The binder covers a surface of the flagellar motor switch protein FliN, from Rhodobacterales, made up of an exposed strand edge, a short helix bearing valine and leucine side chains, and a hydrophobic patch on the neighbouring strands. Several arginines lie along this surface.

Target sequence: MDDTTAAPRPKTDTPLTQVPIEITVSVGRARPLVRDLLKLDEGSVLTLDKSLDDPVELFVGDRLIGIGVLEVVEEGEAARLAVRLTEVADMSGRS

Starting sequence of the 77-residue minibinder: SIFRQVRRALRRVVERYGDAMLDREVDVYVRLNLQTQQGVMVLRVQTPGGLRIFPLPFPLRELIEAIRANDRAQRNQ

Predicted starting complex, target first:
Amino acid sequence: MDDTTAAPRPKTDTPLTQVPIEITVSVGRARPLVRDLLKLDEGSVLTLDKSLDDPVELFVGDRLIGIGVLEVVEEGEAARLAVRLTEVADMSGRS
Amino acid sequence: SIFRQVRRALRRVVERYGDAMLDREVDVYVRLNLQTQQGVMVLRVQTPGGLRIFPLPFPLRELIEAIRANDRAQRNQ
Repeated sequence: MDDTTAAPRPKTDTPLTQVPIEITVSVGRARPLVRDLLKLDEGSVLTLDKSLDDPVELFVGDRLIGIGVLEVVEEGEAARLAVRLTEVADMSGRS
Repeated sequence: SIFRQVRRALRRVVERYGDAMLDREVDVYVRLNLQTQQGVMVLRVQTPGGLRIFPLPFPLRELIEAIRANDRAQRNQ
């Protein structure tokens, strides 16, 4: 018979907090003409194939780790760019 | 600014390879590093001399300002 008690937690309590991870975000692409890019000026906006509100992809190296939305986070007078995750890629480790 | 870097790079391409380059497509994409708060705008353009790739770094401040403006417009309009 199955013996179902509460599943034990993983052996490691905080395995990911010690790993240095460099995360990159891909925000979109465009294929303008050279002539169009030569017209850009201070204050111009280059339109990508995505809106700033569209989901962005997050990567560690070449591995997709999540989907999110760009946000500006205020830290006093300084502002930083962050991503609010909306989907997390499958992290089960299945190859 | 990032736009001045873009213009400088592509002006040199046109000067080297001729005005036919004005009608060539440039593959532009942007990658962000949220830990360092830096971005890179990458331009890729085919030339008679081969593929030219221009990685142009920029501080994320410019993108932050664009996002703020977009958020304000969508919220109020």

All structures and binding outcomes described here are computed rather than measured. Each step applies one or two mutations to the binder that is the running best at that point.

Step 1 changes arginine 24 to valine and is predicted to be neutral. This loop residue hydrogen-bonds to target Val34 through its backbone, which valine does equally well. A salt bridge between binder Asp27 and target Arg29 disappears at no evident cost. The starting design remains the running best.

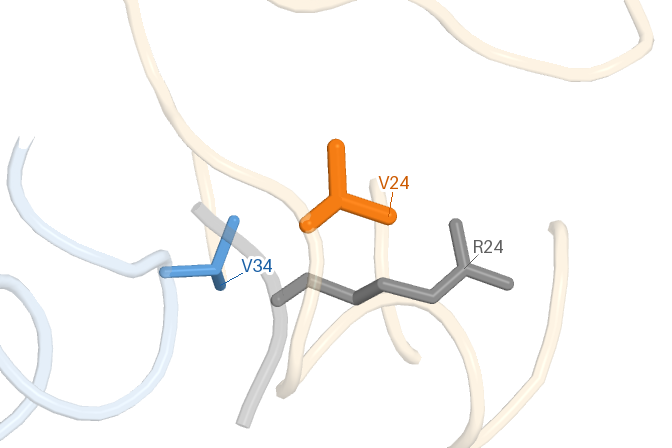
Arginine 24 to valine beside target Val34, with the old side chain in gray, the new one in orange and target residues in blue. Dashes in these pictures mark polar contacts in a single prediction; the text follows the consensus of the predictions, so the two can differ.

Step 2 combines aspartate 23 to glutamate with aspartate 27 to asparagine, and predicted affinity is about the same. Glu23 keeps the negative charge and the salt bridge to target Arg35. Asn27 trades the bridge to target Arg29 for a hydrogen bond and packing with target Arg31. Neither mutation is kept.

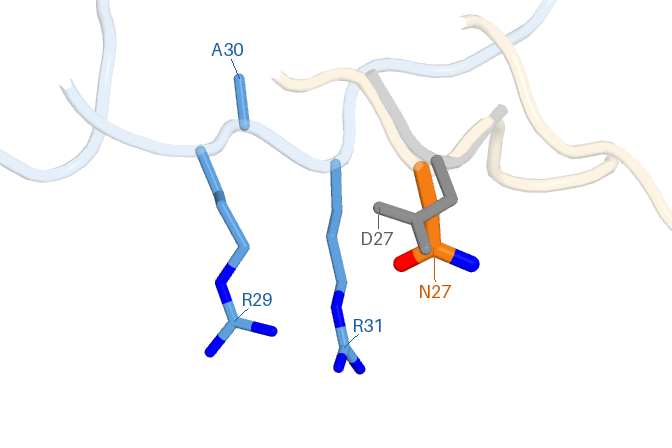
Aspartate 27 to asparagine, with target Arg29, Ala30 and Arg31.

In step 3, phenylalanine 3 to leucine and glutamine 37 to glycine leave predicted stability essentially unchanged. Leu3 still rests against target Leu40 and Asp41 but no longer reaches Ser44, while Gly37 gives up the contacts with target Arg80 and Leu81. The lost contacts seem dispensable here, and the running best stands.

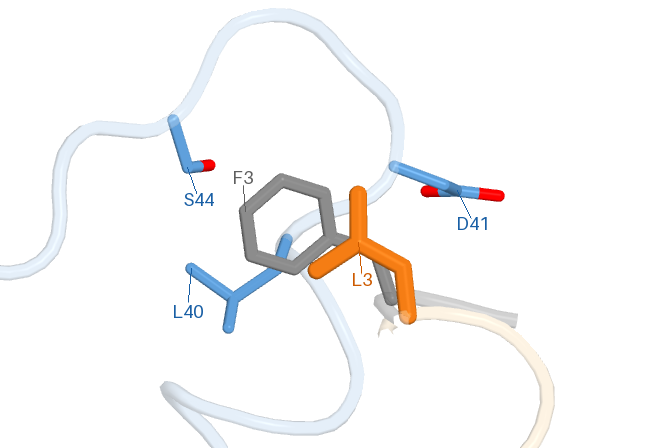
Phenylalanine 3 to leucine, with target Leu40, Asp41 and Ser44.

Step 4, glutamine 35 to asparagine, is predicted to be neutral and is not adopted. The shorter amide loses a hydrogen bond to the backbone of target Ile21, suggesting that this loop contact contributes little.

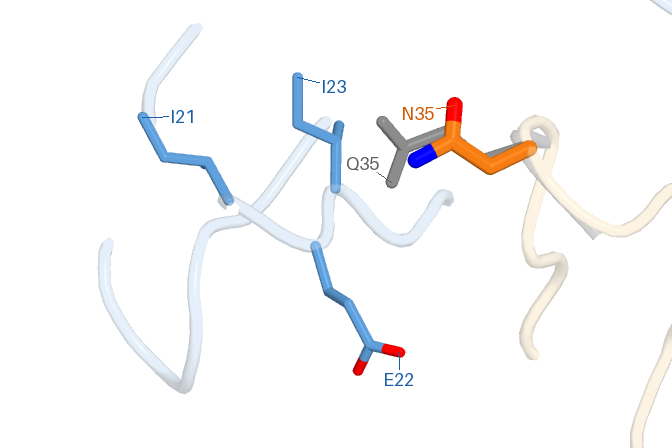
Glutamine 35 to asparagine near target Ile21, Glu22 and Ile23.

Step 5 pairs valine 26 to tryptophan with asparagine 70 to glycine, giving a poorer predicted binder. In the running best, Val26 fits against target Val34 and Leu37, and Asn70 hydrogen-bonds to target Asp53. The variant cannot be placed reliably on the target, so its contacts are unknown. Tryptophan may be too bulky, or glycine may weaken the binder's third helix. Both are dropped.

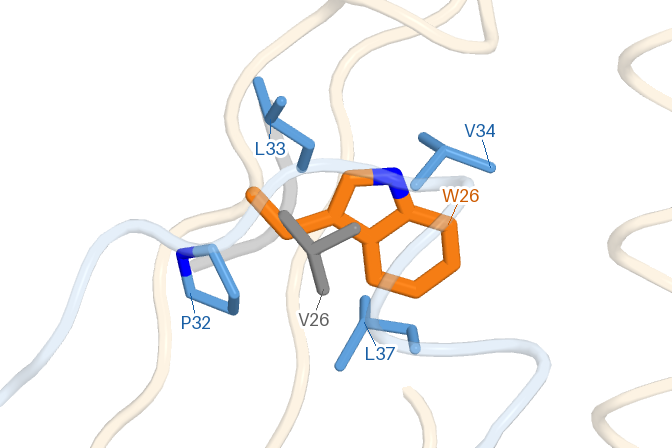
Valine 26 to tryptophan, with target Pro32, Leu33, Val34 and Leu37.

With arginine 7 to glutamine and glutamine 35 to phenylalanine in step 6, predicted affinity hardly moves. Gln7 preserves the packing on target Leu38 and the hydrogen bond to the Leu40 backbone, adding another to the Leu38 backbone. Phe35 exchanges the bond to target Ile21 for nonpolar contact with Ile23. The pair is not retained.

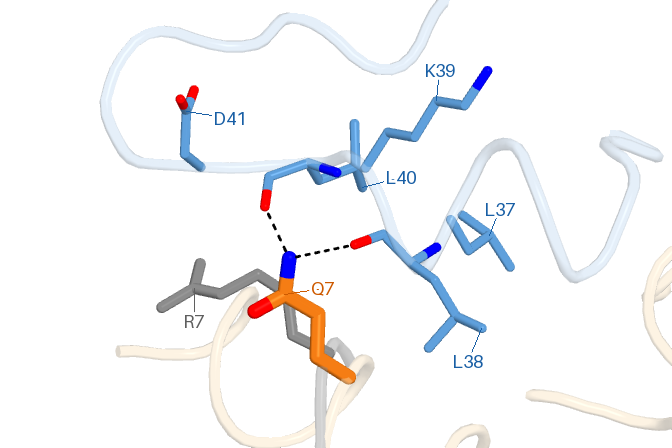
Arginine 7 to glutamine alongside target Leu37 to Asp41.

Step 7 introduces phenylalanine 3 to isoleucine and arginine 68 to tyrosine, a combination predicted to be neutral. Ile3 covers target Leu40 and Asp41, as leucine does. Tyr68 stays against target Val72 and replaces the salt bridge to target Glu74 with a hydrogen bond. The starting design is still the running best.

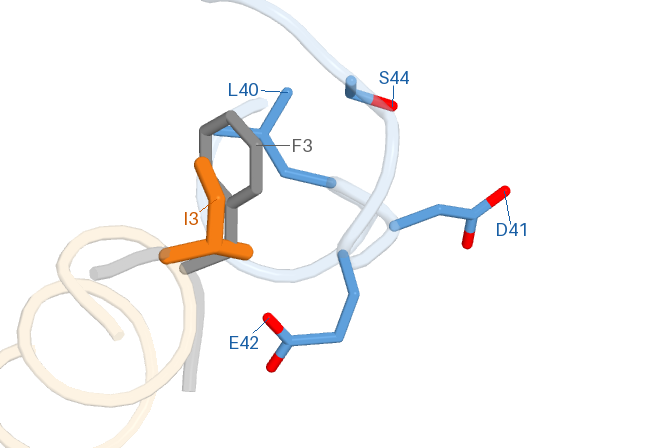
Phenylalanine 3 to isoleucine, with target Leu40, Asp41, Glu42 and Ser44.

Step 8 changes tyrosine 29 to aspartate, and predicted affinity increases greatly. On the binder's first strand, the tyrosine simply lies against target Arg29. Aspartate keeps that contact, adds a salt bridge to the same arginine in place of the one from binder Asp27, and hydrogen-bonds to target Ser26.

Further along, binder Leu34 gains a backbone hydrogen bond with target Ile23, binder Arg31 meets target Val25, and the side chain of binder Leu32 moves from target Val25 and Val27 to Leu81. A short acid probably suits the adjacent serine and arginine better than a ring does, letting the strands pair over a longer stretch. This variant becomes the running best.

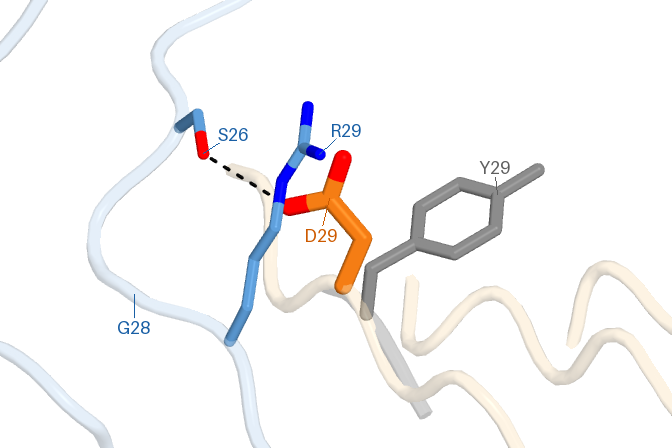
Tyrosine 29 to aspartate, with target Ser26, Gly28 and Arg29.

Step 9 adds aspartate 27 to tyrosine and alanine 66 to leucine, producing a better predicted binder. Asp27 by now only grazes the target, whereas Tyr27 lies against target Arg31 and hydrogen-bonds to it. Leu66 lightly brushes target Leu46 and Leu48. In addition, binder Glu25 gains a salt bridge to target Arg31, and binder Asn70 gains packing and a hydrogen bond with target Leu48. Either mutation could account for the gain, and both are carried forward.

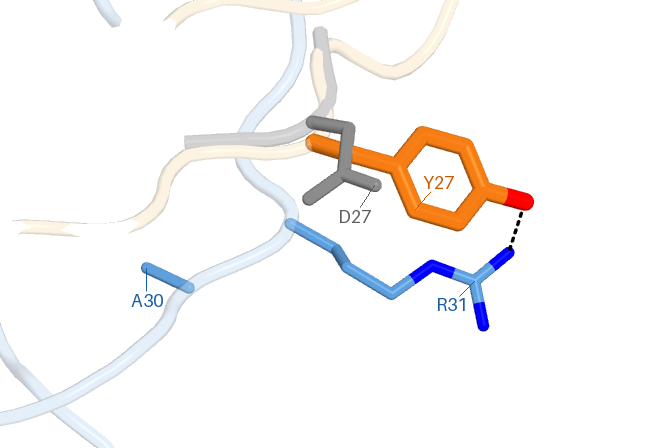
Aspartate 27 to tyrosine beside target Ala30 and Arg31.

In step 10, arginine 61 to methionine and leucine 63 to valine are together predicted to destabilize the complex. Met61 makes only a glancing contact with target Ala79, where arginine has no steady partner. Val63 largely loses the leucine's packing on target Leu81. Valine's shorter reach and lower helix propensity may be responsible, although the mutations are not tested separately. Both are discarded.

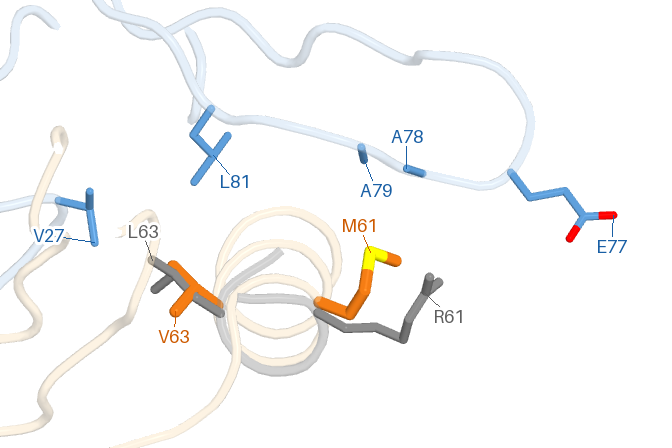
Leucine 63 to valine and arginine 61 to methionine, with target residues including Val27, Ala79 and Leu81.

Step 11 makes arginine 61 to valine and alanine 69 to methionine, with no clear change in predicted affinity. Position 61 stays off the interface. Met69 reaches target Gly43 and Val45, but the bridge from binder Glu25 to target Arg31 is lost. The running best is unchanged.

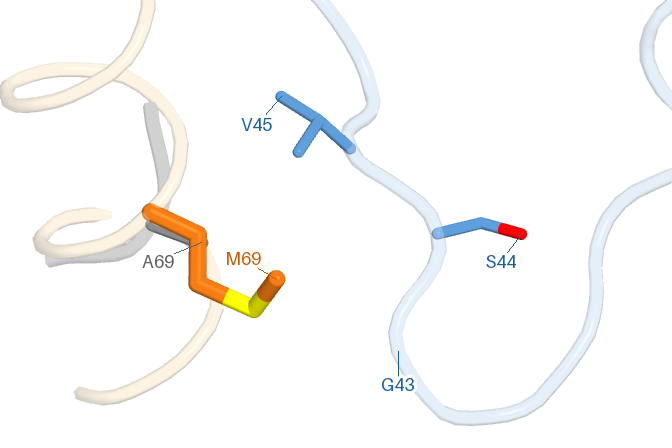
Alanine 69 to methionine near target Gly43, Ser44 and Val45.

Step 12, arginine 7 to tyrosine with leucine 10 to arginine, is predicted to be deleterious. Tyr7 retains contact with target Leu38 but loses the hydrogen bond to the Leu40 backbone. Arg10 bonds to the backbone of target Val34, yet places a charged side chain against target Leu37 and Leu38. Partly burying that charge is a plausible cost, as is the lost bond. Neither mutation is kept.

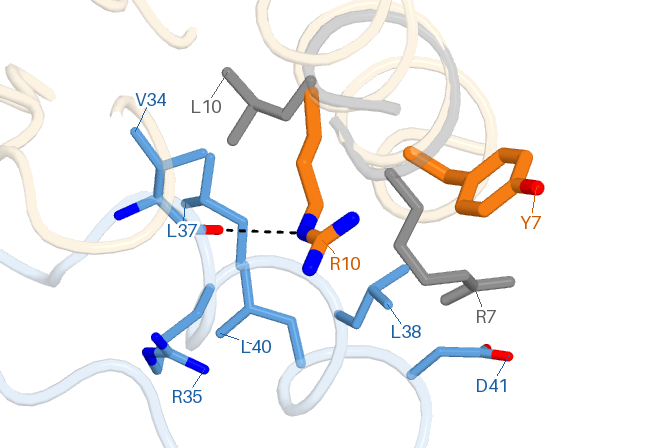
Leucine 10 to arginine and arginine 7 to tyrosine, with target residues including Val34, Leu37, Leu38 and Leu40.

When step 13 changes arginine 11 to tyrosine and valine 30 to tyrosine, predicted affinity decreases. Tyr11 makes fuller contact with target Leu38 than arginine does. Tyr30 maintains the backbone pairing and contact with target Leu48, but its side chain leaves target Val27 for Leu46, which binder Met41 no longer touches. The ring may be too large for a space that valine fits. The pair is set aside.

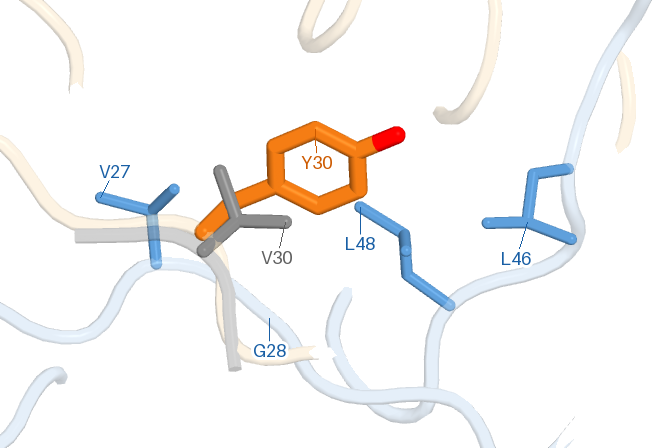
Valine 30 to tyrosine among target Val27, Gly28, Leu46 and Leu48.

Step 14 brings leucine 32 to phenylalanine and glycine 39 to proline, yielding a comparable predicted binder. Phe32 keeps its backbone bond and extends its packing from target Leu81 to Val25, Val27 and Leu70. Position 39 has no steady target contact in either form, and binder Asn33 loses its bond to target Glu22. The contacts do not clearly explain why the extra packing brings no gain, and the running best stays.

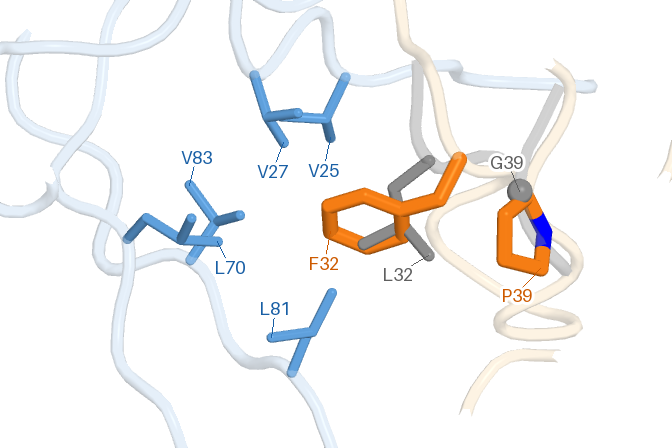
Leucine 32 to phenylalanine and glycine 39 to proline, with target Val25, Val27, Leu70, Leu81 and Val83.

Leucine 10 to phenylalanine, in step 15, is predicted to be neutral and is not carried forward. The ring touches target Val34 and Leu37, where leucine touches Leu37 and Leu38. This nonpolar patch appears to accept either hydrophobic shape.

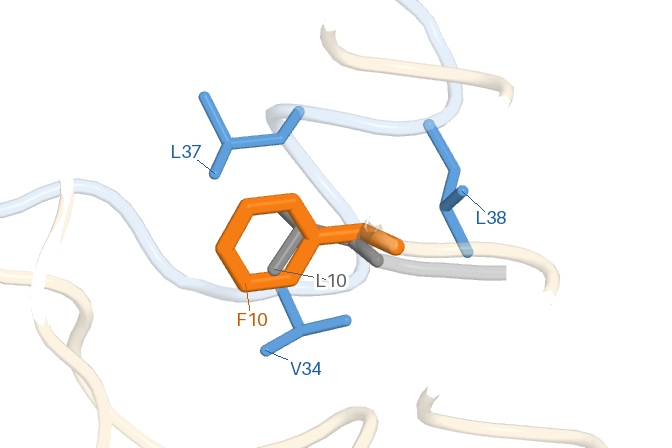
Leucine 10 to phenylalanine, with target Val34, Leu37 and Leu38.

Step 16 shortens glutamate 25 to aspartate, and predicted affinity holds about level. Both acids form a salt bridge with target Arg31, so side-chain length seems to matter little in this loop. Glu25 is retained.

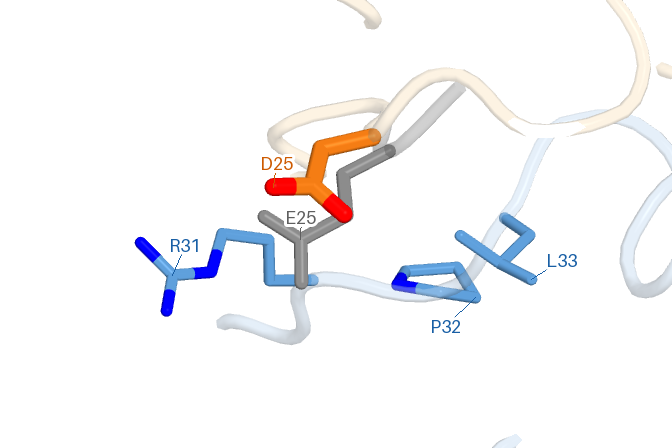
Glutamate 25 to aspartate near target Arg31, Pro32 and Leu33.

In step 17, leucine 22 to phenylalanine and aspartate 23 to phenylalanine have little effect on predicted stability. Phe22 keeps the backbone bond and packing with target Arg35 and also reaches Leu38. Phe23 lies against target Arg35 instead of forming a salt bridge. Elsewhere, binder Arg31 gains a bridge to target Asp62 while binder Glu25 loses its own. These exchanges may roughly cancel, and neither mutation is adopted.

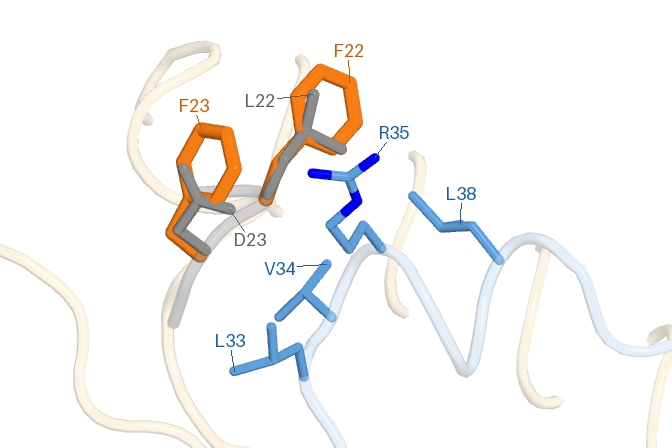
Leucine 22 to phenylalanine and aspartate 23 to phenylalanine, with target Leu33, Val34, Arg35 and Leu38.

The best design overall is the one from step 9, a far better predicted binder than the start. It carries tyrosine 29 to aspartate, aspartate 27 to tyrosine and alanine 66 to leucine.

Final sequence: SIFRQVRRALRRVVERYGDAMLDREVYVDVRLNLQTQQGVMVLRVQTPGGLRIFPLPFPLRELIELIRANDRAQRNQ

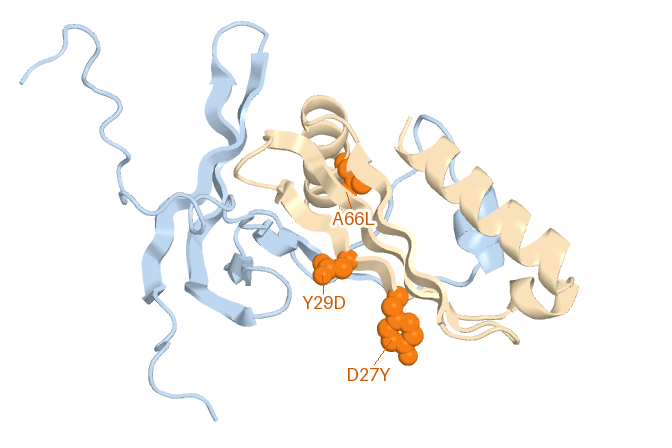
The whole final complex, with the target in pale blue, the binder in pale orange and the side chains that differ from the start as orange spheres.

Against this target, the predictions favor a binder whose backbone, from about position 22 to 34, pairs along target Ile23 to Arg35. The clearest side-chain preference is for aspartate at binder position 29, facing target Ser26 and Arg29. Tyrosine at 27, against target Arg31, is favored in combination with leucine at 66. Hydrophobic binder residues complete the modelled interface: positions 6, 10 and 26 cover the target's short helix, a compact valine at 30 meets target Val27 and Leu48, and positions 32, 60, 63 and 64 gather around target Leu81.

The predictions tolerate other hydrophobic residues at binder positions 3, 10 and 32, either acid at 23 and 25, and varied side chains at 24 and 35, though added packing does not reliably help. They argue against large aromatics at 26 and 30, a charge at 10, a shorter side chain at 63 and glycine at 70. Each of those cautions is an inference from a pair of mutations made together.